The target is the hydrogenase maturation factor HypA from Planctomycetia.

Target sequence: MHELSIALAILDAASEEAARLDGARVLAIHLRFGPLSGVVEEALRSAFELAREGTPFGETSLVFEAVPLVAFCPSCDAERPVASIRHLRCAECGGPASHVVRGRELEVVALEVEP

Starting minibinder sequence: MKLSKEEKLEKAREILEELGKQIDDEEARRFLEAMARKIIRAIENGEEIKSAKLPVGKYGKKQYEAFKKINKLMQ

In silico complex, binder last:
Amino acid sequence: MHELSIALAILDAASEEAARLDGARVLAIHLRFGPLSGVVEEALRSAFELAREGTPFGETSLVFEAVPLVAFCPSCDAERPVASIRHLRCAECGGPASHVVRGRELEVVALEVEP
Amino acid sequence: MKLSKEEKLEKAREILEELGKQIDDEEARRFLEAMARKIIRAIENGEEIKSAKLPVGKYGKKQYEAFKKINKLMQ
Repeated sequence: MHELSIALAILDAASEEAARLDGARVLAIHLRFGPLSGVVEEALRSAFELAREGTPFGETSLVFEAVPLVAFCPSCDAERPVASIRHLRCAECGGPASHVVRGRELEVVALEVEP
Repeated sequence: MKLSKEEKLEKAREILEELGKQIDDEEARRFLEAMARKIIRAIENGEEIKSAKLPVGKYGKKQYEAFKKINKLMQ
């Protein structure tokens, strides 16, 4: 149910953008998502395939663009990649990271449209 | 619309020049310029581009109008 609600929101967002393009046919929706988004990719893909049925997006693909997990490292005084969602440690120095900066994203970032 | 290869190239170059003058947002302008250059290369090489990718939620009316002009060059 969580993934289905998200799929419906994705379709709503795509519909609004397609209207701005005079109802252009949407071939693909590009979704940015991160490891901490709370979404399982395969579950969302399955939910999207169900949600698109009977809509103008019946043949529209969902394309995933992964966002890396980035956290603030106090020892480096910088935003650093993190190796694991289970252990927030700086990829540069190995020290503990203090908070997540990036990796919770779940958003439509682009539409692929037919000319 | 059945433009010749040369007419499409001329239109694409005109659009590219206009983007530098009319689109204030640097990220949007760079994206649209890259799209136009990709189309120019495809036309020069006889390649077909089957779709156009539009960033969502970052652009206003001018950017959408520019995107539509560029997209029309493919057919």

All structures and binding outcomes here come from a model, and none has been measured.

## Round 1

The binder takes three substitutions: Lys50 to Phe, Ser51 to Ile and Leu54 to Lys. Lys50 only grazes the target, Ser51 hydrogen-bonds to target Glu112, and Leu54, on the binder's strand, rests against target Leu21.

The variant comes out behind in the prediction, with no reliable pose, so the starting design remains the parent sequence. Losing a hydroxyl and putting a charge beside a leucine are both plausible costs.

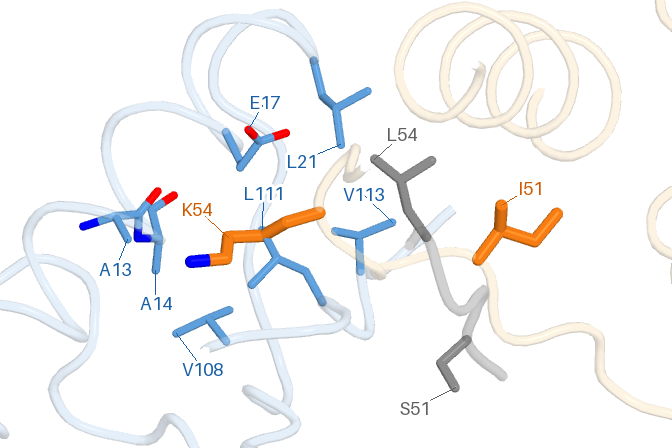
Leu54 to Lys and Ser51 to Ile, overlaid on the parent pose near target Leu21 and Val113, with old side chains gray, new ones orange and target residues blue. Here and below, any dashes link polar atoms that lie close in one sampled model; a bond that most other predictions lack is treated as absent in the text.

## Round 2

Binder Leu54 changes to Tyr, Lys68 to Pro and Met74 to Arg. Leu54 and Lys68 touch target Leu21, Lys68 also forms a salt bridge with target Asp22, and Met74 lies against target Pro115.

This combination ranks worse and cannot be placed confidently. Proline is one suspect, since it removes the charge and tends to disrupt helices, here the binder's third.

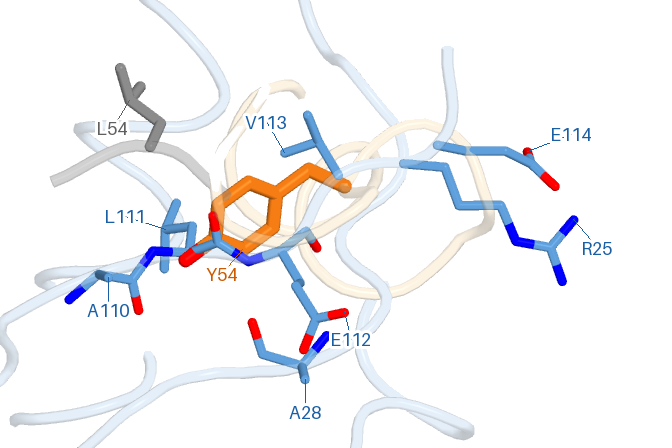
Leu54 to Tyr, overlaid on the parent pose near target Leu111 and Val113.

## Round 3

Binder Val56 becomes Leu. The valine, just past the strand, nestles against target Glu17 and Val108 through Leu111, and its backbone hydrogen-bonds to target Val109.

Predicted affinity is essentially unchanged, and Val stays. Leucine makes the same contacts, suggesting room for a slightly larger aliphatic side chain but no reward for it.

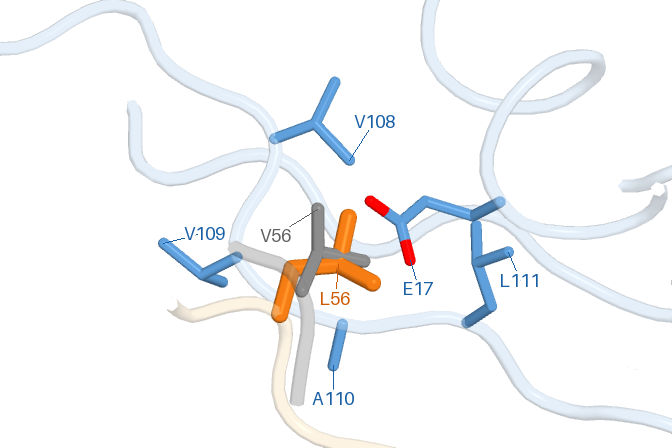
Val56 to Leu beside target Glu17 and Val108 through Leu111.

## Round 4

The substitution is binder Lys50 to Arg, at a loop position that brushes target Leu27, Glu114 and Pro115.

The two versions rank about level, and Lys is kept. Arginine also skims target Val113, but such peripheral contact probably contributes little.

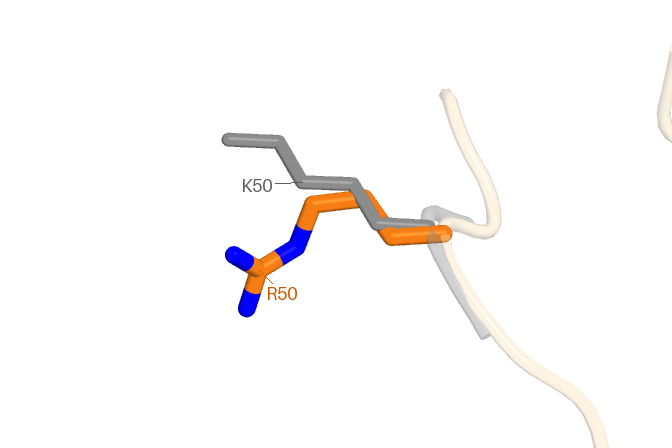
Lys50 to Arg, with no target residue near enough to draw.

## Round 5

Binder Tyr64 changes to Glu. From the third helix, the tyrosine hydrogen-bonds to target Glu17 and leans on target Arg20 and Leu21.

The substitution is expected to reduce affinity, and no dependable pose emerges. Glutamate gives up the ring's packing surface and may be repelled by target Glu17.

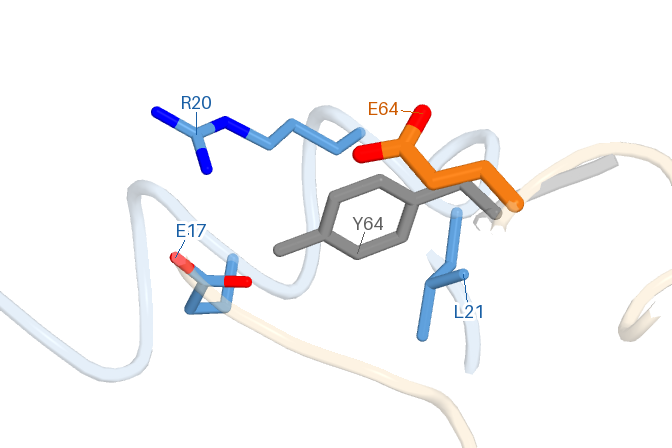
Tyr64 to Glu, overlaid on the parent pose by target Glu17, Arg20 and Leu21.

## Round 6

Binder Lys68, which touches target Leu21 and pairs with target Asp22, becomes His.

Histidine scores below lysine, leaving the pose uncertain. Being shorter and mostly neutral, it probably cannot sustain the salt bridge.

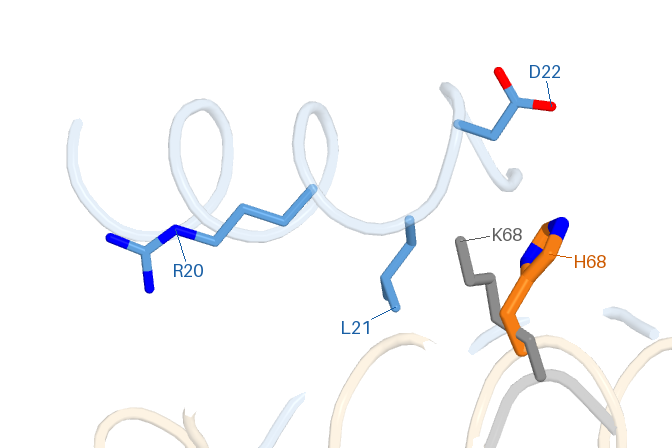
Lys68 to His near target Arg20, Leu21 and Asp22.

## Round 7

The binder receives Phe31 to Tyr, Lys68 to Arg and Asn71 to His. Phe31 has no persistent target contact, Lys68 meets target Leu21 and Asp22, and Asn71 touches target Pro115.

The variant comes out far ahead in the prediction and becomes the parent sequence. Arg68 keeps the Asp22 bridge, while His71 packs against target Val113 and Pro115 and hydrogen-bonds to the backbone of target Glu114. Tyr31 still makes no lasting contact, and binder Lys53 loses its bridge to target Glu65. A firmer hold on the target's C-terminal end could explain the gain, though no single substitution can claim it.

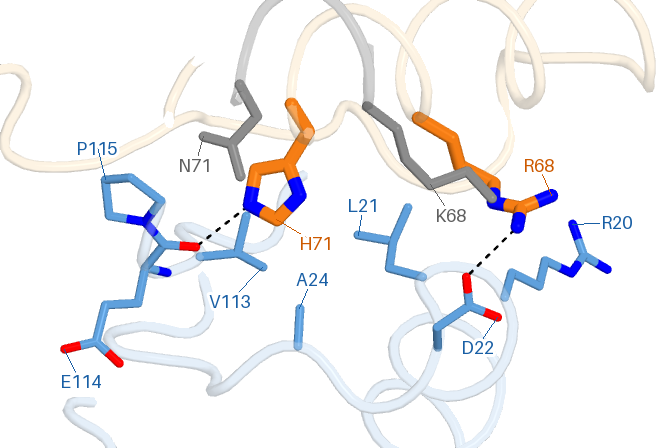
Asn71 to His and Lys68 to Arg, with target Asp22 and Val113 through Pro115.

## Round 8

Binder Leu54 changes to Phe, Gly57 to Lys and Tyr64 to Lys. Leu54 contacts target Leu21, Gly57 grazes target Glu17, and Tyr64 now hydrogen-bonds to target Glu17 and Arg20.

The set is computed to be strongly unfavorable, with no trustworthy pose. Losing the tyrosine ring may hurt again, but so may added bulk at 54 or 57.

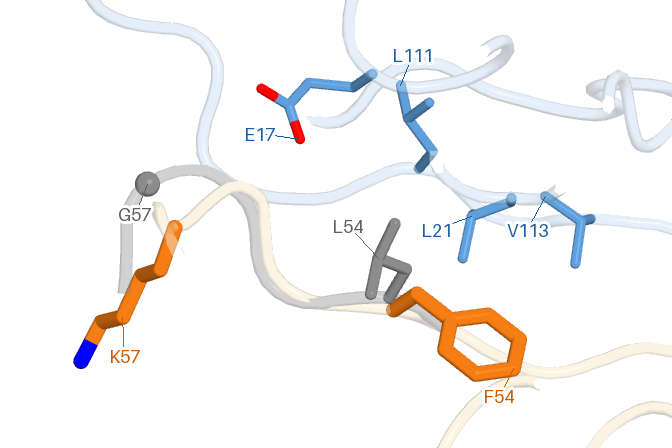
Leu54 to Phe and Gly57 to Lys near target Glu17, Leu21 and Leu111.

## Round 9

The binder substitutions are Pro55 to Glu, Val56 to Asn and Arg68 to Lys. Pro55 lightly touches target Val109 and Ala110, Val56 packs against that same strand, and Arg68 pairs with target Asp22.

This variant ranks far worse and finds no convincing pose. Lysine can make the Asp22 bridge, so suspicion falls more on the polar groups introduced beside the target's hydrophobic strand residues.

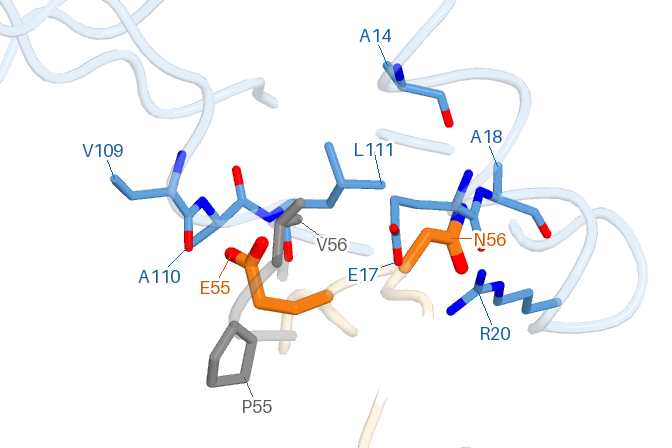
Val56 to Asn and Pro55 to Glu, overlaid on the parent pose by target Glu17 and Val109 through Leu111.

## Round 10

Binder Ile49 becomes Val, Pro55 becomes Leu and Lys72 becomes Met. Ile49 skims target Pro115, Pro55 skims target Val109 and Ala110, and Lys72 has no regular partner on the target.

The result scores below the parent sequence. The contacts are unchanged and do not explain the drop.

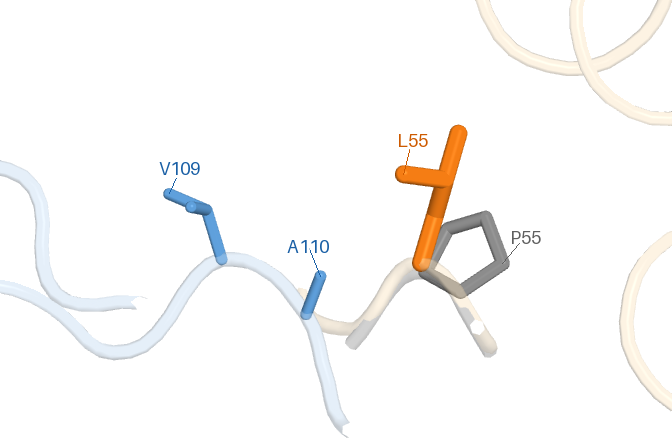
Pro55 to Leu beside target Val109 and Ala110.

## Round 11

This round combines binder Ser51 to Val, Val56 to Ser and Phe67 to Tyr. Ser51 hydrogen-bonds to target Glu112, Val56 sits against the target strand, and Phe67 contacts target Leu21.

Affinity is expected to fall sharply, and the pose is unresolved. Valine cannot replace the serine's hydrogen bond, and serine offers little nonpolar surface at 56; either could matter.

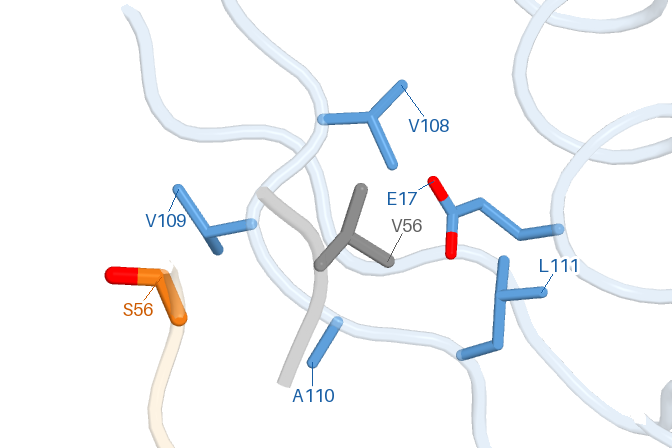
Val56 to Ser, overlaid on the parent pose near target Glu17 and Val108 through Leu111.

## Round 12

Binder Ala52 changes to Glu, Leu54 to Trp and Val56 to Tyr. Their backbones hydrogen-bond to target Val113, Leu111 and Val109 respectively, pairing the binder's strand with the target's.

The variant comes out far behind in the prediction, although that pairing survives. Trp54 adds contact with target Val113, and Tyr56 reaches target Ala13 but leaves Ala110 and Leu111. New polar contacts form elsewhere, while binder Tyr64 loses target Glu17 and Arg20. The large rings may be displacing the binder's helix.

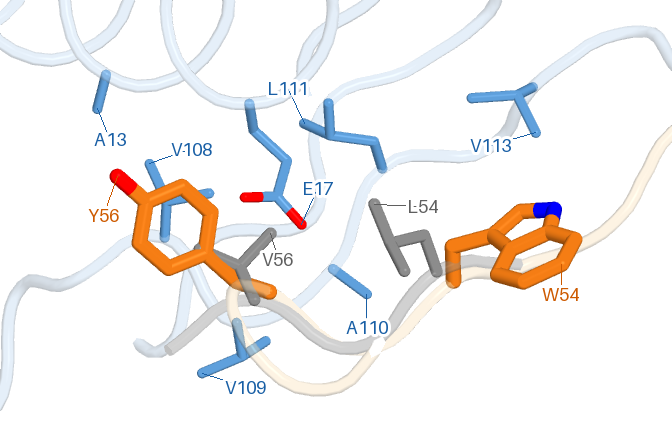
Val56 to Tyr and Leu54 to Trp among target Ala13, Glu17, Leu111 and Val113.

## Round 13

The binder takes Ser51 to Met, Lys53 to Phe and Phe67 to Val. Ser51 bonds to target Glu112, Lys53 lies across target His30 and Ala110, and Phe67 touches target Leu21.

Together they rank far worse, without a credible pose. The lost hydroxyl at 51 and the smaller side chain at 67 are possible causes, but the effects cannot be separated.

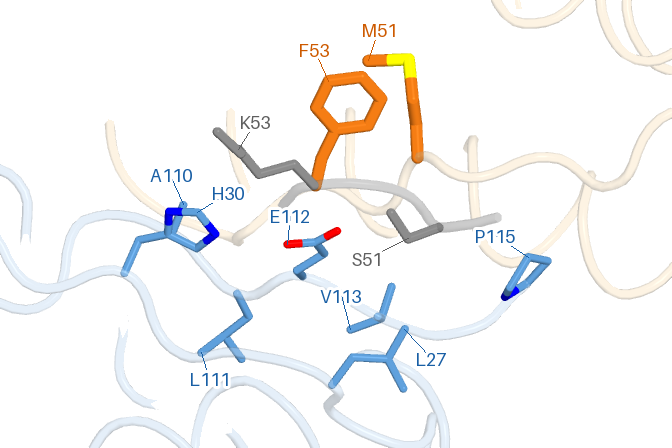
Lys53 to Phe and Ser51 to Met, overlaid on the parent pose near target His30, Ala110 and Glu112.

## Round 14

Binder Val56 to Asn returns by itself, at the site lined by target Glu17 and Val108 through Leu111.

It is computed to be highly unfavorable, and no firm pose is found. This substitution alone could account for round 9. Asparagine is close to leucine in size, so its polarity is the likely problem.

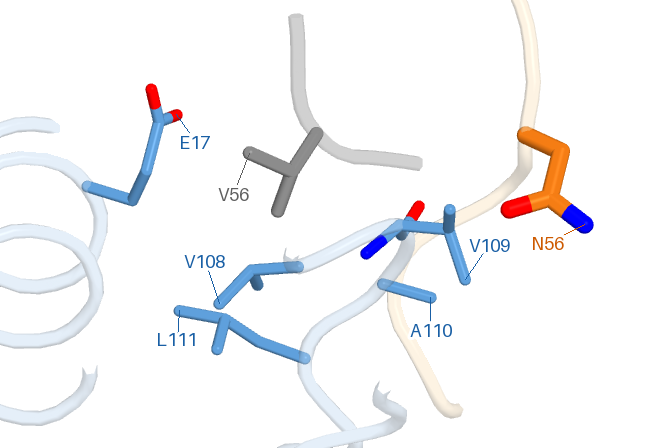
Val56 to Asn, overlaid on the parent pose against target Glu17 and Val108 through Leu111.

## Round 15

Binder Lys53 to Phe is tried alone, replacing the side chain that rests on target His30 and Ala110.

It is expected to enhance affinity greatly, and this variant becomes the parent sequence. Phe53 packs against target Glu112 and the pose shifts: binder Glu27 forms a salt bridge with target Arg32, Tyr31 reaches target Ala110, and Leu54 gains target Val113. Binder Val56 loses target Ala110 and Leu111, and Tyr64 gives up its bond to target Glu17. The gain may owe more to this reseating than to the ring's own contact. Round 13 probably suffered from its other substitutions.

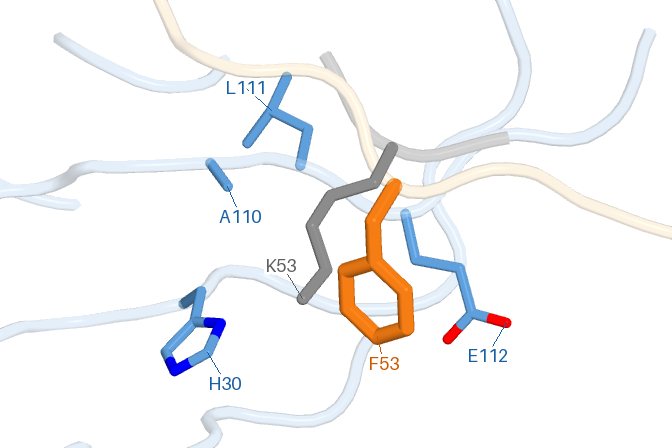
Lys53 to Phe with target His30 and Ala110 through Glu112.

## Round 16

Binder Tyr31 becomes Lys, Leu54 becomes Val and Tyr64 becomes Lys. Tyr31 touches target Ala110, Leu54 touches target Leu21 and Val113, and Tyr64 now sits among target Leu21, Ala24, Val113 and Pro115.

The variant scores far below the parent sequence and has no assured placement. All three substitutions trim hydrophobic surface, and a charge at 64 seems poorly suited to its nonpolar surroundings.

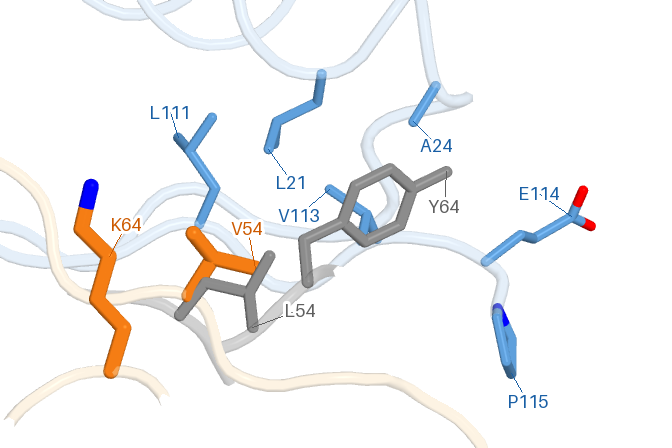
Leu54 to Val and Tyr64 to Lys near target Leu21, Ala24, Val113 and Pro115.

## Round 17

The binder substitutions are Tyr31 to Ala, Phe53 to Lys and Leu54 to Ile. The outgoing residues pack against target Ala110, Glu112, and Leu21 with Val113, respectively.

This combination ranks better and is adopted as the parent sequence. Ala31 loses steady contact, Lys53 regains target His30, Ala110 and the Glu65 bridge, and Ile54 keeps target Leu21 and the backbone bond to Leu111. Binder Lys61 now pairs with target Asp22, and Tyr64 bonds to the backbone of target Glu114. These polar contacts may help, as may isoleucine's preference for strands. The best residue at 53 seems to depend on its neighbors.

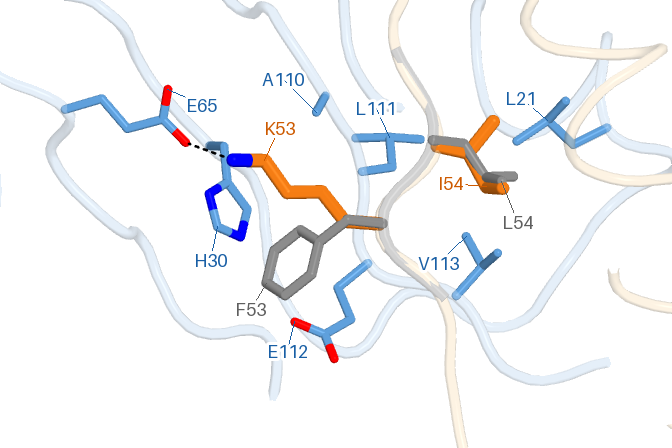
Leu54 to Ile and Phe53 to Lys with target Leu21, His30, Glu65 and Ala110.

## Round 18

Binder Ile54 changes to Val, Phe67 to Arg and Arg68 to Asn. Ile54 contacts target Leu21, while Phe67 and Arg68 both now lie against target Pro115.

The variant comes out behind in the prediction and is dropped. Val54 keeps its contacts, Arg67 bridges to target Glu17, and Asn68 only brushes the target. The pose moves, separating binder Lys61 from target Asp22 and Tyr64 from target Leu21 and Ala24. The new contacts apparently do not repay those losses.

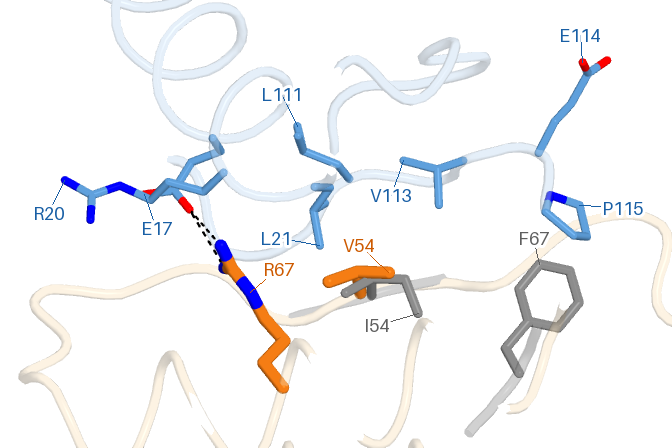
Ile54 to Val and Phe67 to Arg near target Glu17, Leu21 and Pro115.

## What the predictions favor

The best design comes from round 17 and ranks far better than the start, with a confidently modelled interface. It carries Phe31 to Ala, Leu54 to Ile, Lys68 to Arg and Asn71 to His.

Final sequence: MKLSKEEKLEKAREILEELGKQIDDEEARRALEAMARKIIRAIENGEEIKSAKIPVGKYGKKQYEAFRKIHKLMQ

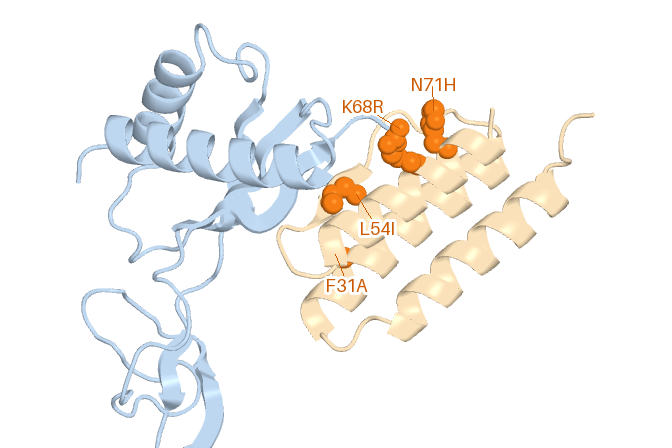
The final complex, with the target pale blue, the binder pale orange and side chains that differ from the start as orange spheres.

The predictions favor a binder whose backbone at 52, 54 and 56 pairs with target Val113, Leu111 and Val109. Medium aliphatic side chains suit this stretch: Ile or Leu at 54 against target Leu21, and Val or Leu at 56. Alongside it, binder Tyr64 covers target Leu21, Ala24 and Val113, and joins Phe67, Arg68 and His71 around target Pro115.

Polar partners complete the modelled interface: binder Ser51 with target Glu112, Glu27 with target Arg32, Lys61 with target Asp22, and Lys53 with target Glu65, although Phe also serves at 53 in one background.

The clearest things to avoid are Asn at 56, Glu at 64 and His at 68, each computed to be unfavorable alone. Aromatic or charged residues at 54, Lys at 64, and replacing Ser51 or Phe67 also look unpromising, but that evidence comes only from combined substitutions.